# Mutating a Nanobody Against an EthD Family Reductase

The target, an EthD family reductase from Chloroflexota: MIKFMVMFRQPENAERFENTYQDFLALVERIPDIRRRQVVHGTGSPGGAPMYYRILEIYFDSQDIMEESLKSDAGQEAGAELYRLPKDSFELLYGDVYEEDGGSTPTAEPADAPAESSAEPAEEAQAGAVKASSAD

The starting nanobody, numbered sequentially along its chain: QVQLVESGGGLVQPGGSLRLSCAASGFTVESYSMYWVRQAPGKGPEWLSHMFIILNSAKYTDSVKGRFTISRDNAKNTLYLQMNSLKPDDTAVYYCVARDYRDRNRYYWGQGTQVTVSS

A model of the two together, with the target as the first chain:
Amino acid sequence: MIKFMVMFRQPENAERFENTYQDFLALVERIPDIRRRQVVHGTGSPGGAPMYYRILEIYFDSQDIMEESLKSDAGQEAGAELYRLPKDSFELLYGDVYEEDGGSTPTAEPADAPAESSAEPAEEAQAGAVKASSAD
Amino acid sequence: QVQLVESGGGLVQPGGSLRLSCAASGFTVESYSMYWVRQAPGKGPEWLSHMFIILNSAKYTDSVKGRFTISRDNAKNTLYLQMNSLKPDDTAVYYCVARDYRDRNRYYWGQGTQVTVSS
């Protein structure tokens, strides 16, 4: 599985960026053979402000499929729209994706004890009350 | 205004090499699909190579594959065609072509440059 990434730097004008990004995304949706699409919003970094504002991640089953999809009319339309952004405002990268062994930390302490909240009011089993979706 | 200006054509002997240039203005070469097309006397146009948006890869017709190389210099806004092992059958007018996917898939053509391969 291969991942194609578009890494957007902090925009000088966020509103103008968002307008172009939405047009670009609409064209990306027409690209054939996309397995998955994910978006990362940069919320911070350990050193302060994040370098990347947004990362679009597009998955394909193989590099050959990715290249054929990007060469399609839909892929070329999306690429042309992307280049309406300043060329040093984004970076492109693709690479193989592997799931490595031991990728999760084992749970040390199960939380399966019947710990009910002692502050939660009991719901009446057949009182016929209609409950709103949320309460203050 | 979109403009494409080809240069570098001329007379060359069989087995020789030429490098064609296509200077673009009014758009950036990385934002359009770019092509080289040739037309020999009495023949229809032959689409030789295609440089894709985003990808560094190119497509070639079988008649030039392995002999011709399309490339792009984004800093100079210029497309190139390196032609090696030239044959008399390569004699044609060579055109640089740009496809604008945003404006009704419009194609823009240069005026062409003559390549003549002859003993």

All structures and rankings here are computed predictions, and none has been tested experimentally.

## 1. Val30 and Arg101

Changing the nanobody's Glu30 to Val in CDR1 and Tyr101 to Arg in CDR3 gave a mutant that ranked higher. Val30 still touched the target's Tyr83 but gave up a salt bridge to Lys87. Where Tyr101 had hydrogen-bonded to the target's Asp73, Arg101 formed a salt bridge. That charge pairing may have helped, though neither mutation was tested alone. Both were kept, making this mutant the parent.

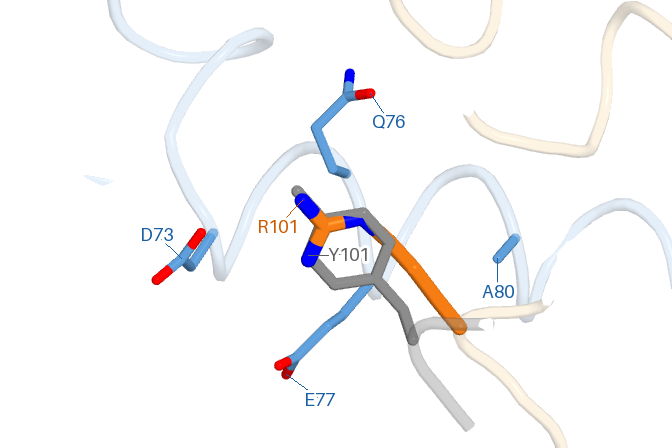
Tyr101 to Arg near Asp73, Gln76 and Glu77, with the old side chain gray, the new one orange and target residues blue. Each close-up shows one of several predicted models, with close polar atoms joined by dashes; some don't hold up in repeat predictions, and the text doesn't count them.

## 2. Tyr55 and Ile102

With Leu55 to Tyr in CDR2 and Arg102 to Ile in CDR3, the mutant ranked far lower and could not be placed reliably. Leu55 had rested against the target's Leu70 and Lys71, and Arg102 against its Ala80 and Arg84. Removing the like charge beside Arg84 was not enough, perhaps because tyrosine was too bulky at 55.

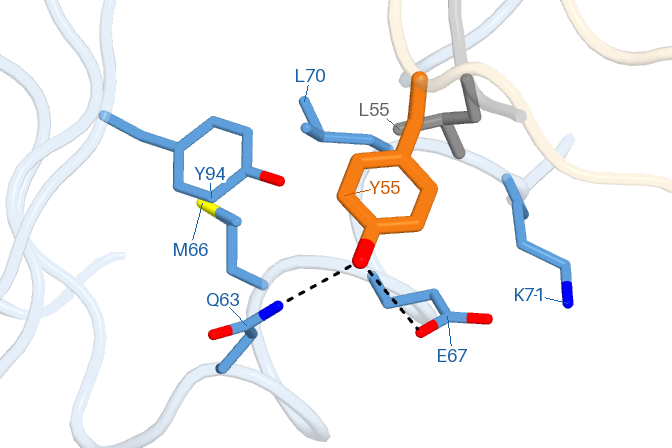
Leu55 to Tyr near the target's Glu67, Leu70 and Lys71.

## 3. Ser53 and Gln102

Ile53 to Ser in CDR2, with Arg102 to Gln, ranked far lower and left the binding mode uncertain. Ile53 had covered the target's helical Gln76, Gly79 and Ala80, while its backbone hydrogen-bonded to Gln76. Small, polar serine would replace little of that hydrophobic surface.

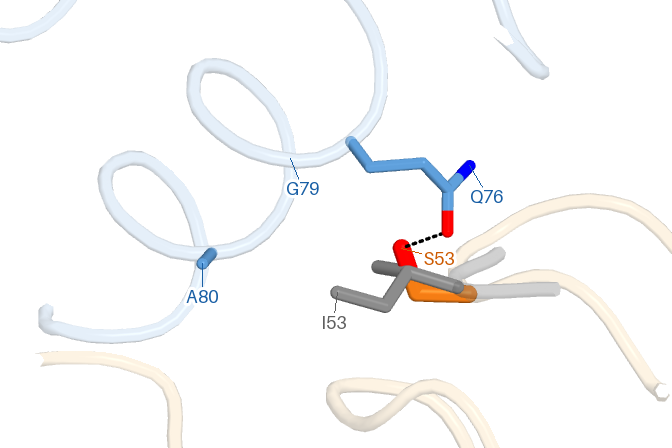
Ile53 to Ser beside the target's Gln76, Gly79 and Ala80.

## 4. Leu53 and Asp55

Pairing Ile53 to Leu with Leu55 to Asp also ranked far lower, with no dependable model of the complex. Leucine kept the hydrophobicity at 53 but changed the branching. Aspartate would bring a negative charge toward the target's nonpolar Leu70 and acidic Glu67. Either could have been responsible.

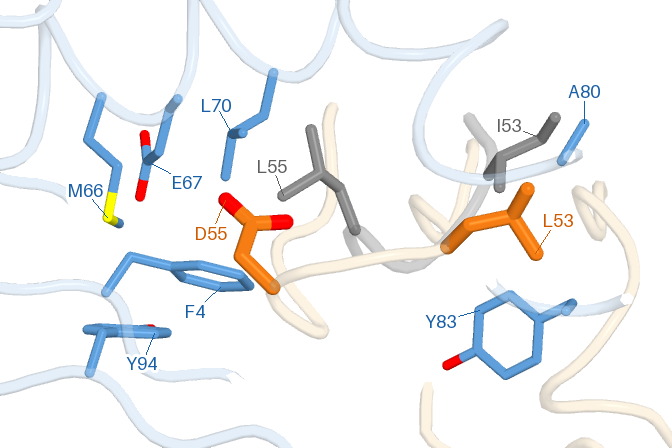
Ile53 to Leu and Leu55 to Asp near the target's Glu67, Leu70, Ala80 and Tyr83.

## 5. Leu52 and Gly57

The CDR2 mutations Phe52 to Leu and Ser57 to Gly ranked far lower, and the docking became uncertain. They removed a ring that had lain against the target's Lys71 and Gln76, and a hydroxyl that could account for the hydrogen bond to its Glu67.

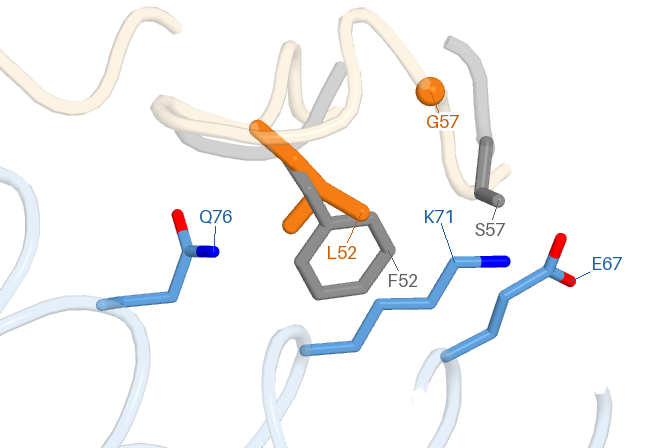
Phe52 to Leu and Ser57 to Gly beside the target's Glu67, Lys71 and Gln76.

## 6. Lys30 and Glu52

Val30 to Lys with Phe52 to Glu ranked far below the parent, again without a trustworthy orientation. Glutamate might have paired with the target's Lys71, but it lacked the ring's broad surface. Lysine at 30 may also have been repelled by the target's Lys87.

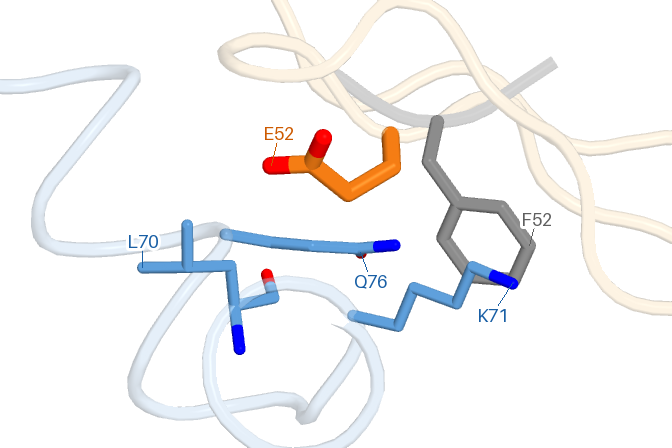
Phe52 to Glu near the target's Leu70, Lys71 and Gln76.

## 7. Asn31 and Gln57

Ser31 to Asn in CDR1, with Ser57 to Gln, ranked far lower. Asn31 still met the target's Tyr83, and Gln57 hydrogen-bonded to Lys71 as well as Glu67. However, the nanobody shifted, and its Arg101 lost the salt bridge to the target's Asp73. The local gain apparently did not offset the disturbance elsewhere.

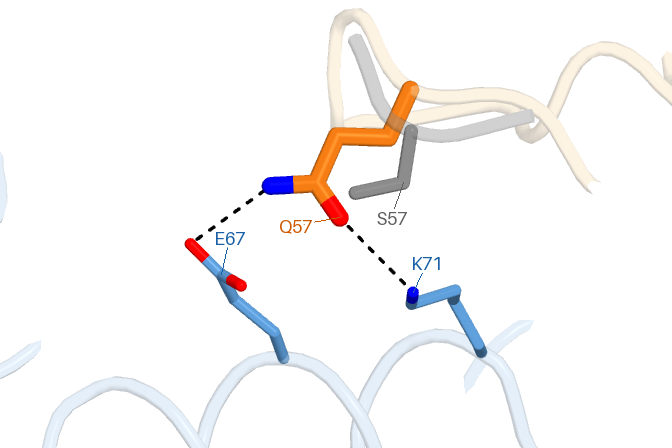
Ser57 to Gln beside the target's Glu67 and Lys71.

## 8. His53 and Tyr57

A far lower rank followed Ile53 to His and Ser57 to Tyr, for which no arrangement was convincing. Histidine put a polar ring where isoleucine had met the target's Gly79 and Ala80, and tyrosine may have crowded its Glu67.

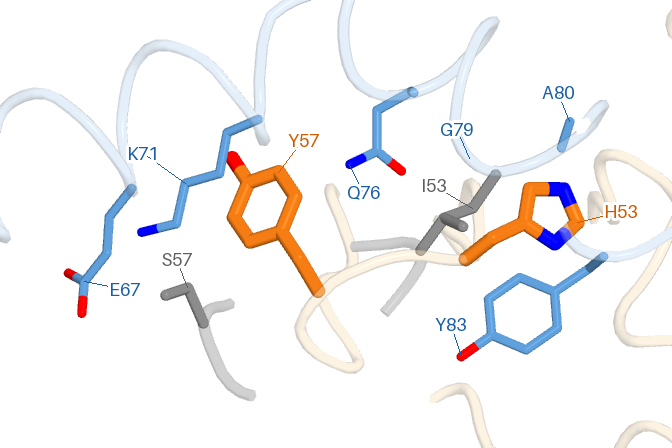
Ile53 to His and Ser57 to Tyr near the target's Glu67, Lys71, Gln76 and Ala80.

## 9. Val101 and Ala102

Arg101 to Val with Arg102 to Ala ranked about level with the parent, which was retained. Val101 traded the salt bridge to the target's Asp73 for contact with Glu77 and Ala80. Ala102 still touched the target's Ala80 and put no charge beside Arg84. Lost attraction and relieved repulsion may have cancelled; neither arginine was indispensable.

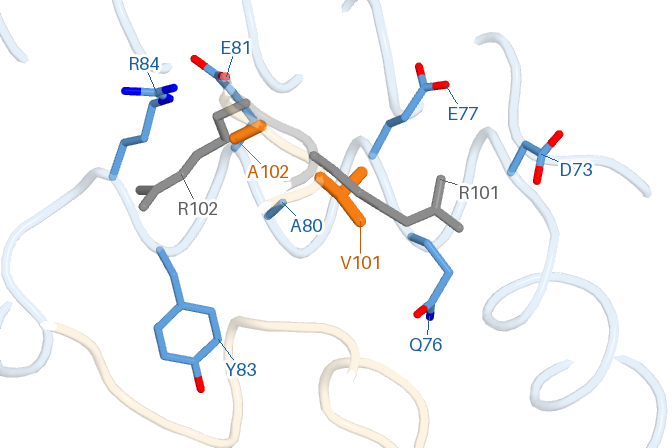
Arg101 to Val and Arg102 to Ala near the target's Asp73, Glu77, Ala80 and Arg84.

## 10. Ile55 and Leu102

The mutant carrying Leu55 to Ile and Arg102 to Leu ranked far lower. On the target, Ile55 kept Leu70 and exchanged Lys71 for Glu67 and Tyr94, while Leu102 kept Arg84 but left Ala80. Other contacts rearranged too, and no single change clearly explained the drop.

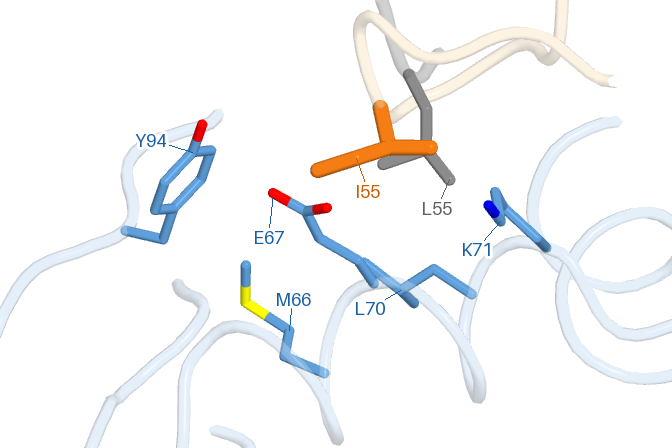
Leu55 to Ile near the target's Glu67, Leu70, Lys71 and Tyr94.

## 11. Gly101 and Leu102

Arg101 to Gly with Arg102 to Leu ranked lower. This time Leu102 reached both Ala80 and Arg84 on the target, but Gly101 only grazed Glu77 and Ala80. Unlike valine in mutant 9, glycine offered little in place of the salt bridge and may have loosened the loop.

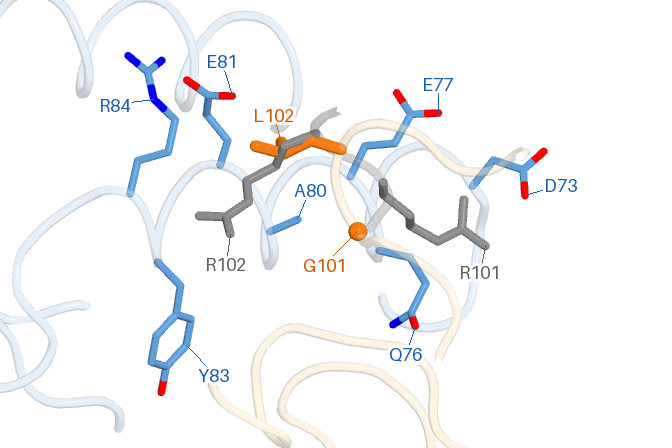
Arg101 to Gly and Arg102 to Leu near the target's Asp73, Glu77, Ala80 and Arg84.

## 12. Glu30 and Leu54

Reverting Val30 to Glu while changing Ile54 to Leu in CDR2 ranked higher. Glu30 only brushed the target's Tyr83. Leu54 kept the target's Gly79 and exchanged Tyr83 and Leu92 for Phe4, on a strand. Leucine's shape may have suited this hydrophobic patch, although the reversion could have contributed. The nanobody's Ser33 regained a hydrogen bond to the target's Gln76, while its Arg101 lost the salt bridge. This mutant became the parent.

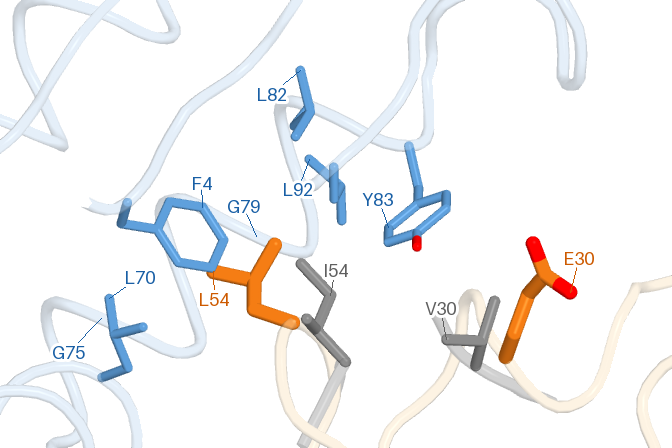
Ile54 to Leu and Val30 to Glu near the target's Phe4, Gly79, Tyr83 and Leu92.

## 13. Leu31 and Trp52

Ser31 to Leu with Phe52 to Trp ranked far lower. Both side chains were larger but kept their target partners: Tyr83 for Leu31, and Lys71 and Gln76 for Trp52. The nanobody's Thr28 lost touch with the target's Lys87, which hardly explained so large a fall.

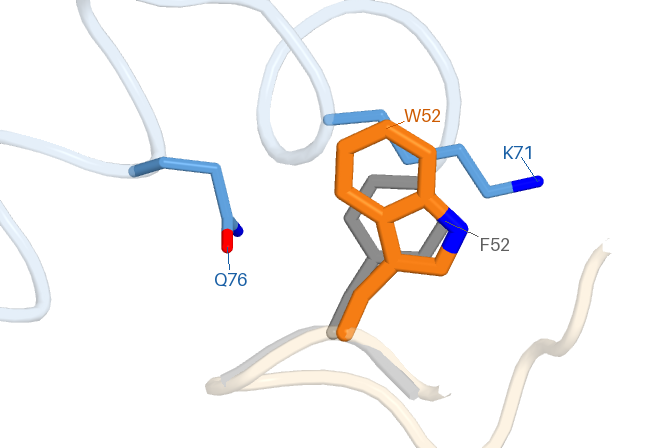
Phe52 to Trp beside the target's Lys71 and Gln76.

## 14. Thr31 and Trp57

Combining Ser31 to Thr with Ser57 to Trp ranked far lower. Thr31 stayed against the target's Tyr83. Trp57 spread over the target's Glu67, Leu70 and Lys71, where serine had made only glancing contact. Meanwhile, the nanobody's Leu54 left the target's Phe4, and its Arg104 left Gln76 and Glu77, suggesting that the bulk displaced other contacts.

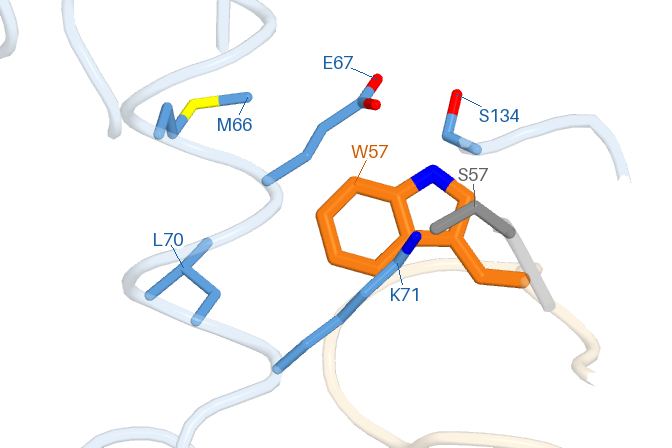
Ser57 to Trp near the target's Glu67, Leu70 and Lys71.

## 15. Tyr55 and Trp104

Leu55 to Tyr, with Arg104 to Trp in CDR3, ranked far lower. Trp104 kept the target's Gln76 and Glu77, reached Ala80 and hydrogen-bonded to Asp73, but removed a positive charge from an acidic area. Tyr55 exchanged the target's Lys71 for Tyr94, and neighboring Leu54 lost the target's Phe4. As in mutant 2, a ring at 55 may have fitted poorly.

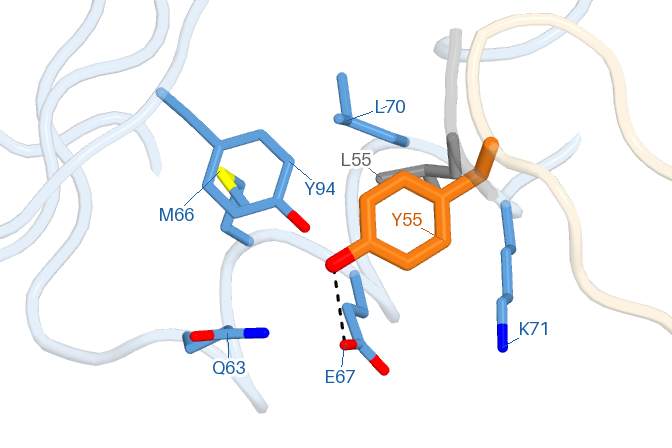
Leu55 to Tyr beside the target's Glu67, Leu70, Lys71 and Tyr94.

## 16. Thr31 and Ile55

Ser31 to Thr with Leu55 to Ile left the rank essentially unchanged, and the parent stayed. Thr31 touched the target's Tyr83 and Lys87, while Ile55 exchanged the target's Leu70 for Tyr94. Their tolerance here pointed toward Trp57 as the problem in mutant 14, and showed that Ile55 did not always bring the drop seen in mutant 10.

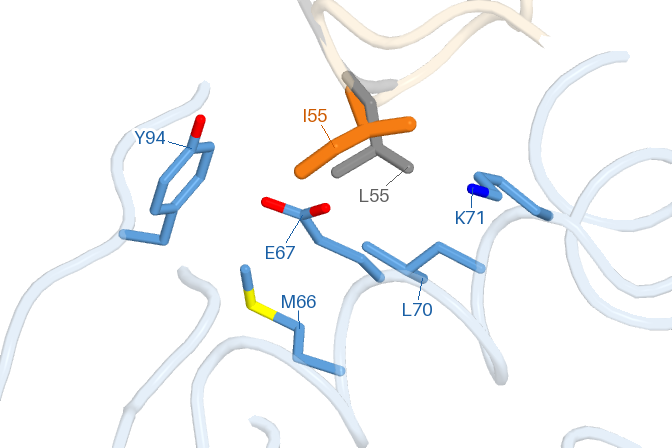
Leu55 to Ile beside the target's Glu67, Leu70, Lys71 and Tyr94.

## 17. Gly31 and Trp52

Ser31 to Gly with Phe52 to Trp ranked higher and became the parent. Trp52 again lay against the target's Lys71 and Gln76, while Gly31 scarcely reached its Ala80 and Tyr83. The nanobody's Glu30 and Ile53 now settled against Tyr83, and its Leu54 reached the target's Leu70. Mutant 13 differed only at 31, so glycine clearly outranked leucine there, perhaps by letting its neighbors approach. Tryptophan's own contribution remained unresolved.

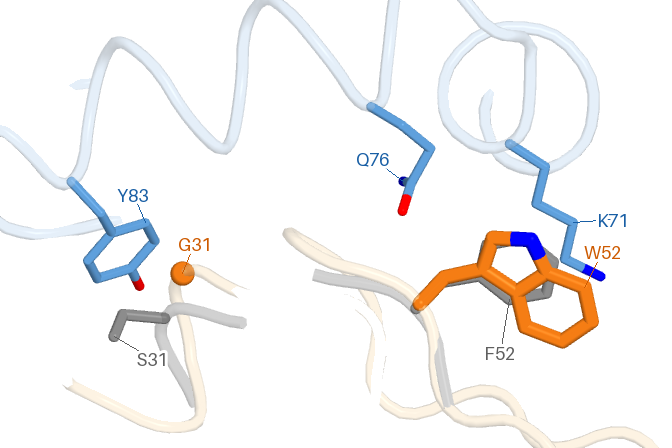
Phe52 to Trp and Ser31 to Gly near the target's Lys71, Gln76 and Tyr83.

## 18. Trp55 and Lys57

Leu55 to Trp with Ser57 to Lys ranked far lower and yielded no reliable placement. Lysine might have paired with the target's Glu67, to which Ser57 had hydrogen-bonded, but it would also approach the positive Lys71. Tryptophan may have overfilled leucine's place against the target's Glu67, Leu70 and Lys71.

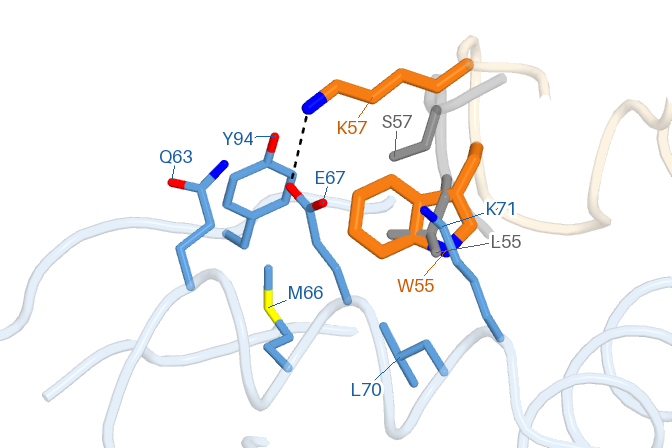
Leu55 to Trp and Ser57 to Lys near the target's Glu67, Leu70 and Lys71.

## What the target wants from a binder

Mutant 17 was the best overall, ranking far higher than the start with a confidently predicted interface. It carried Ser31 to Gly, Phe52 to Trp, Ile54 to Leu and Tyr101 to Arg.

Final sequence: QVQLVESGGGLVQPGGSLRLSCAASGFTVEGYSMYWVRQAPGKGPEWLSHMWILLNSAKYTDSVKGRFTISRDNAKNTLYLQMNSLKPDDTAVYYCVARDRRDRNRYYWGQGTQVTVSS

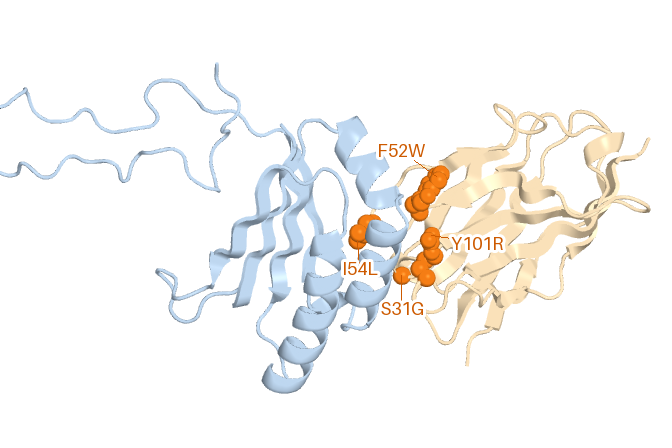
The final complex, with the target pale blue, the nanobody pale orange and side chains that differ from the start as orange spheres.

The predictions favor a hydrophobic CDR2 set against the target's helices. Position 52 suits an aromatic ring over the target's Lys71 and Gln76, and 53 an isoleucine across Gln76, Gly79, Ala80 and Tyr83. Leucine at 54 reaches the target's Phe4, Leu70 and Gly79, and leucine at 55 meets Glu67, Leu70 and Lys71.

Around this core, the models favor a small residue at 31 and serines at 33 and 57, hydrogen-bonded to the target's Gln76 and Glu67. The nanobody's Glu30 and Arg101 complement the target's Lys87 and Asp73, though neither salt bridge was essential, and the nanobody's Arg102 was tolerated beside the target's Arg84.

The predictions argue against leucine at 31, nonaromatic residues at 52, replacing Ile53, rings or aspartate at 55, and replacing Ser57. Because mutations came in pairs, most of these cautions are inferences. Larger side chains that added local contacts often ranked lower, so the fit of the whole interface appears to matter more.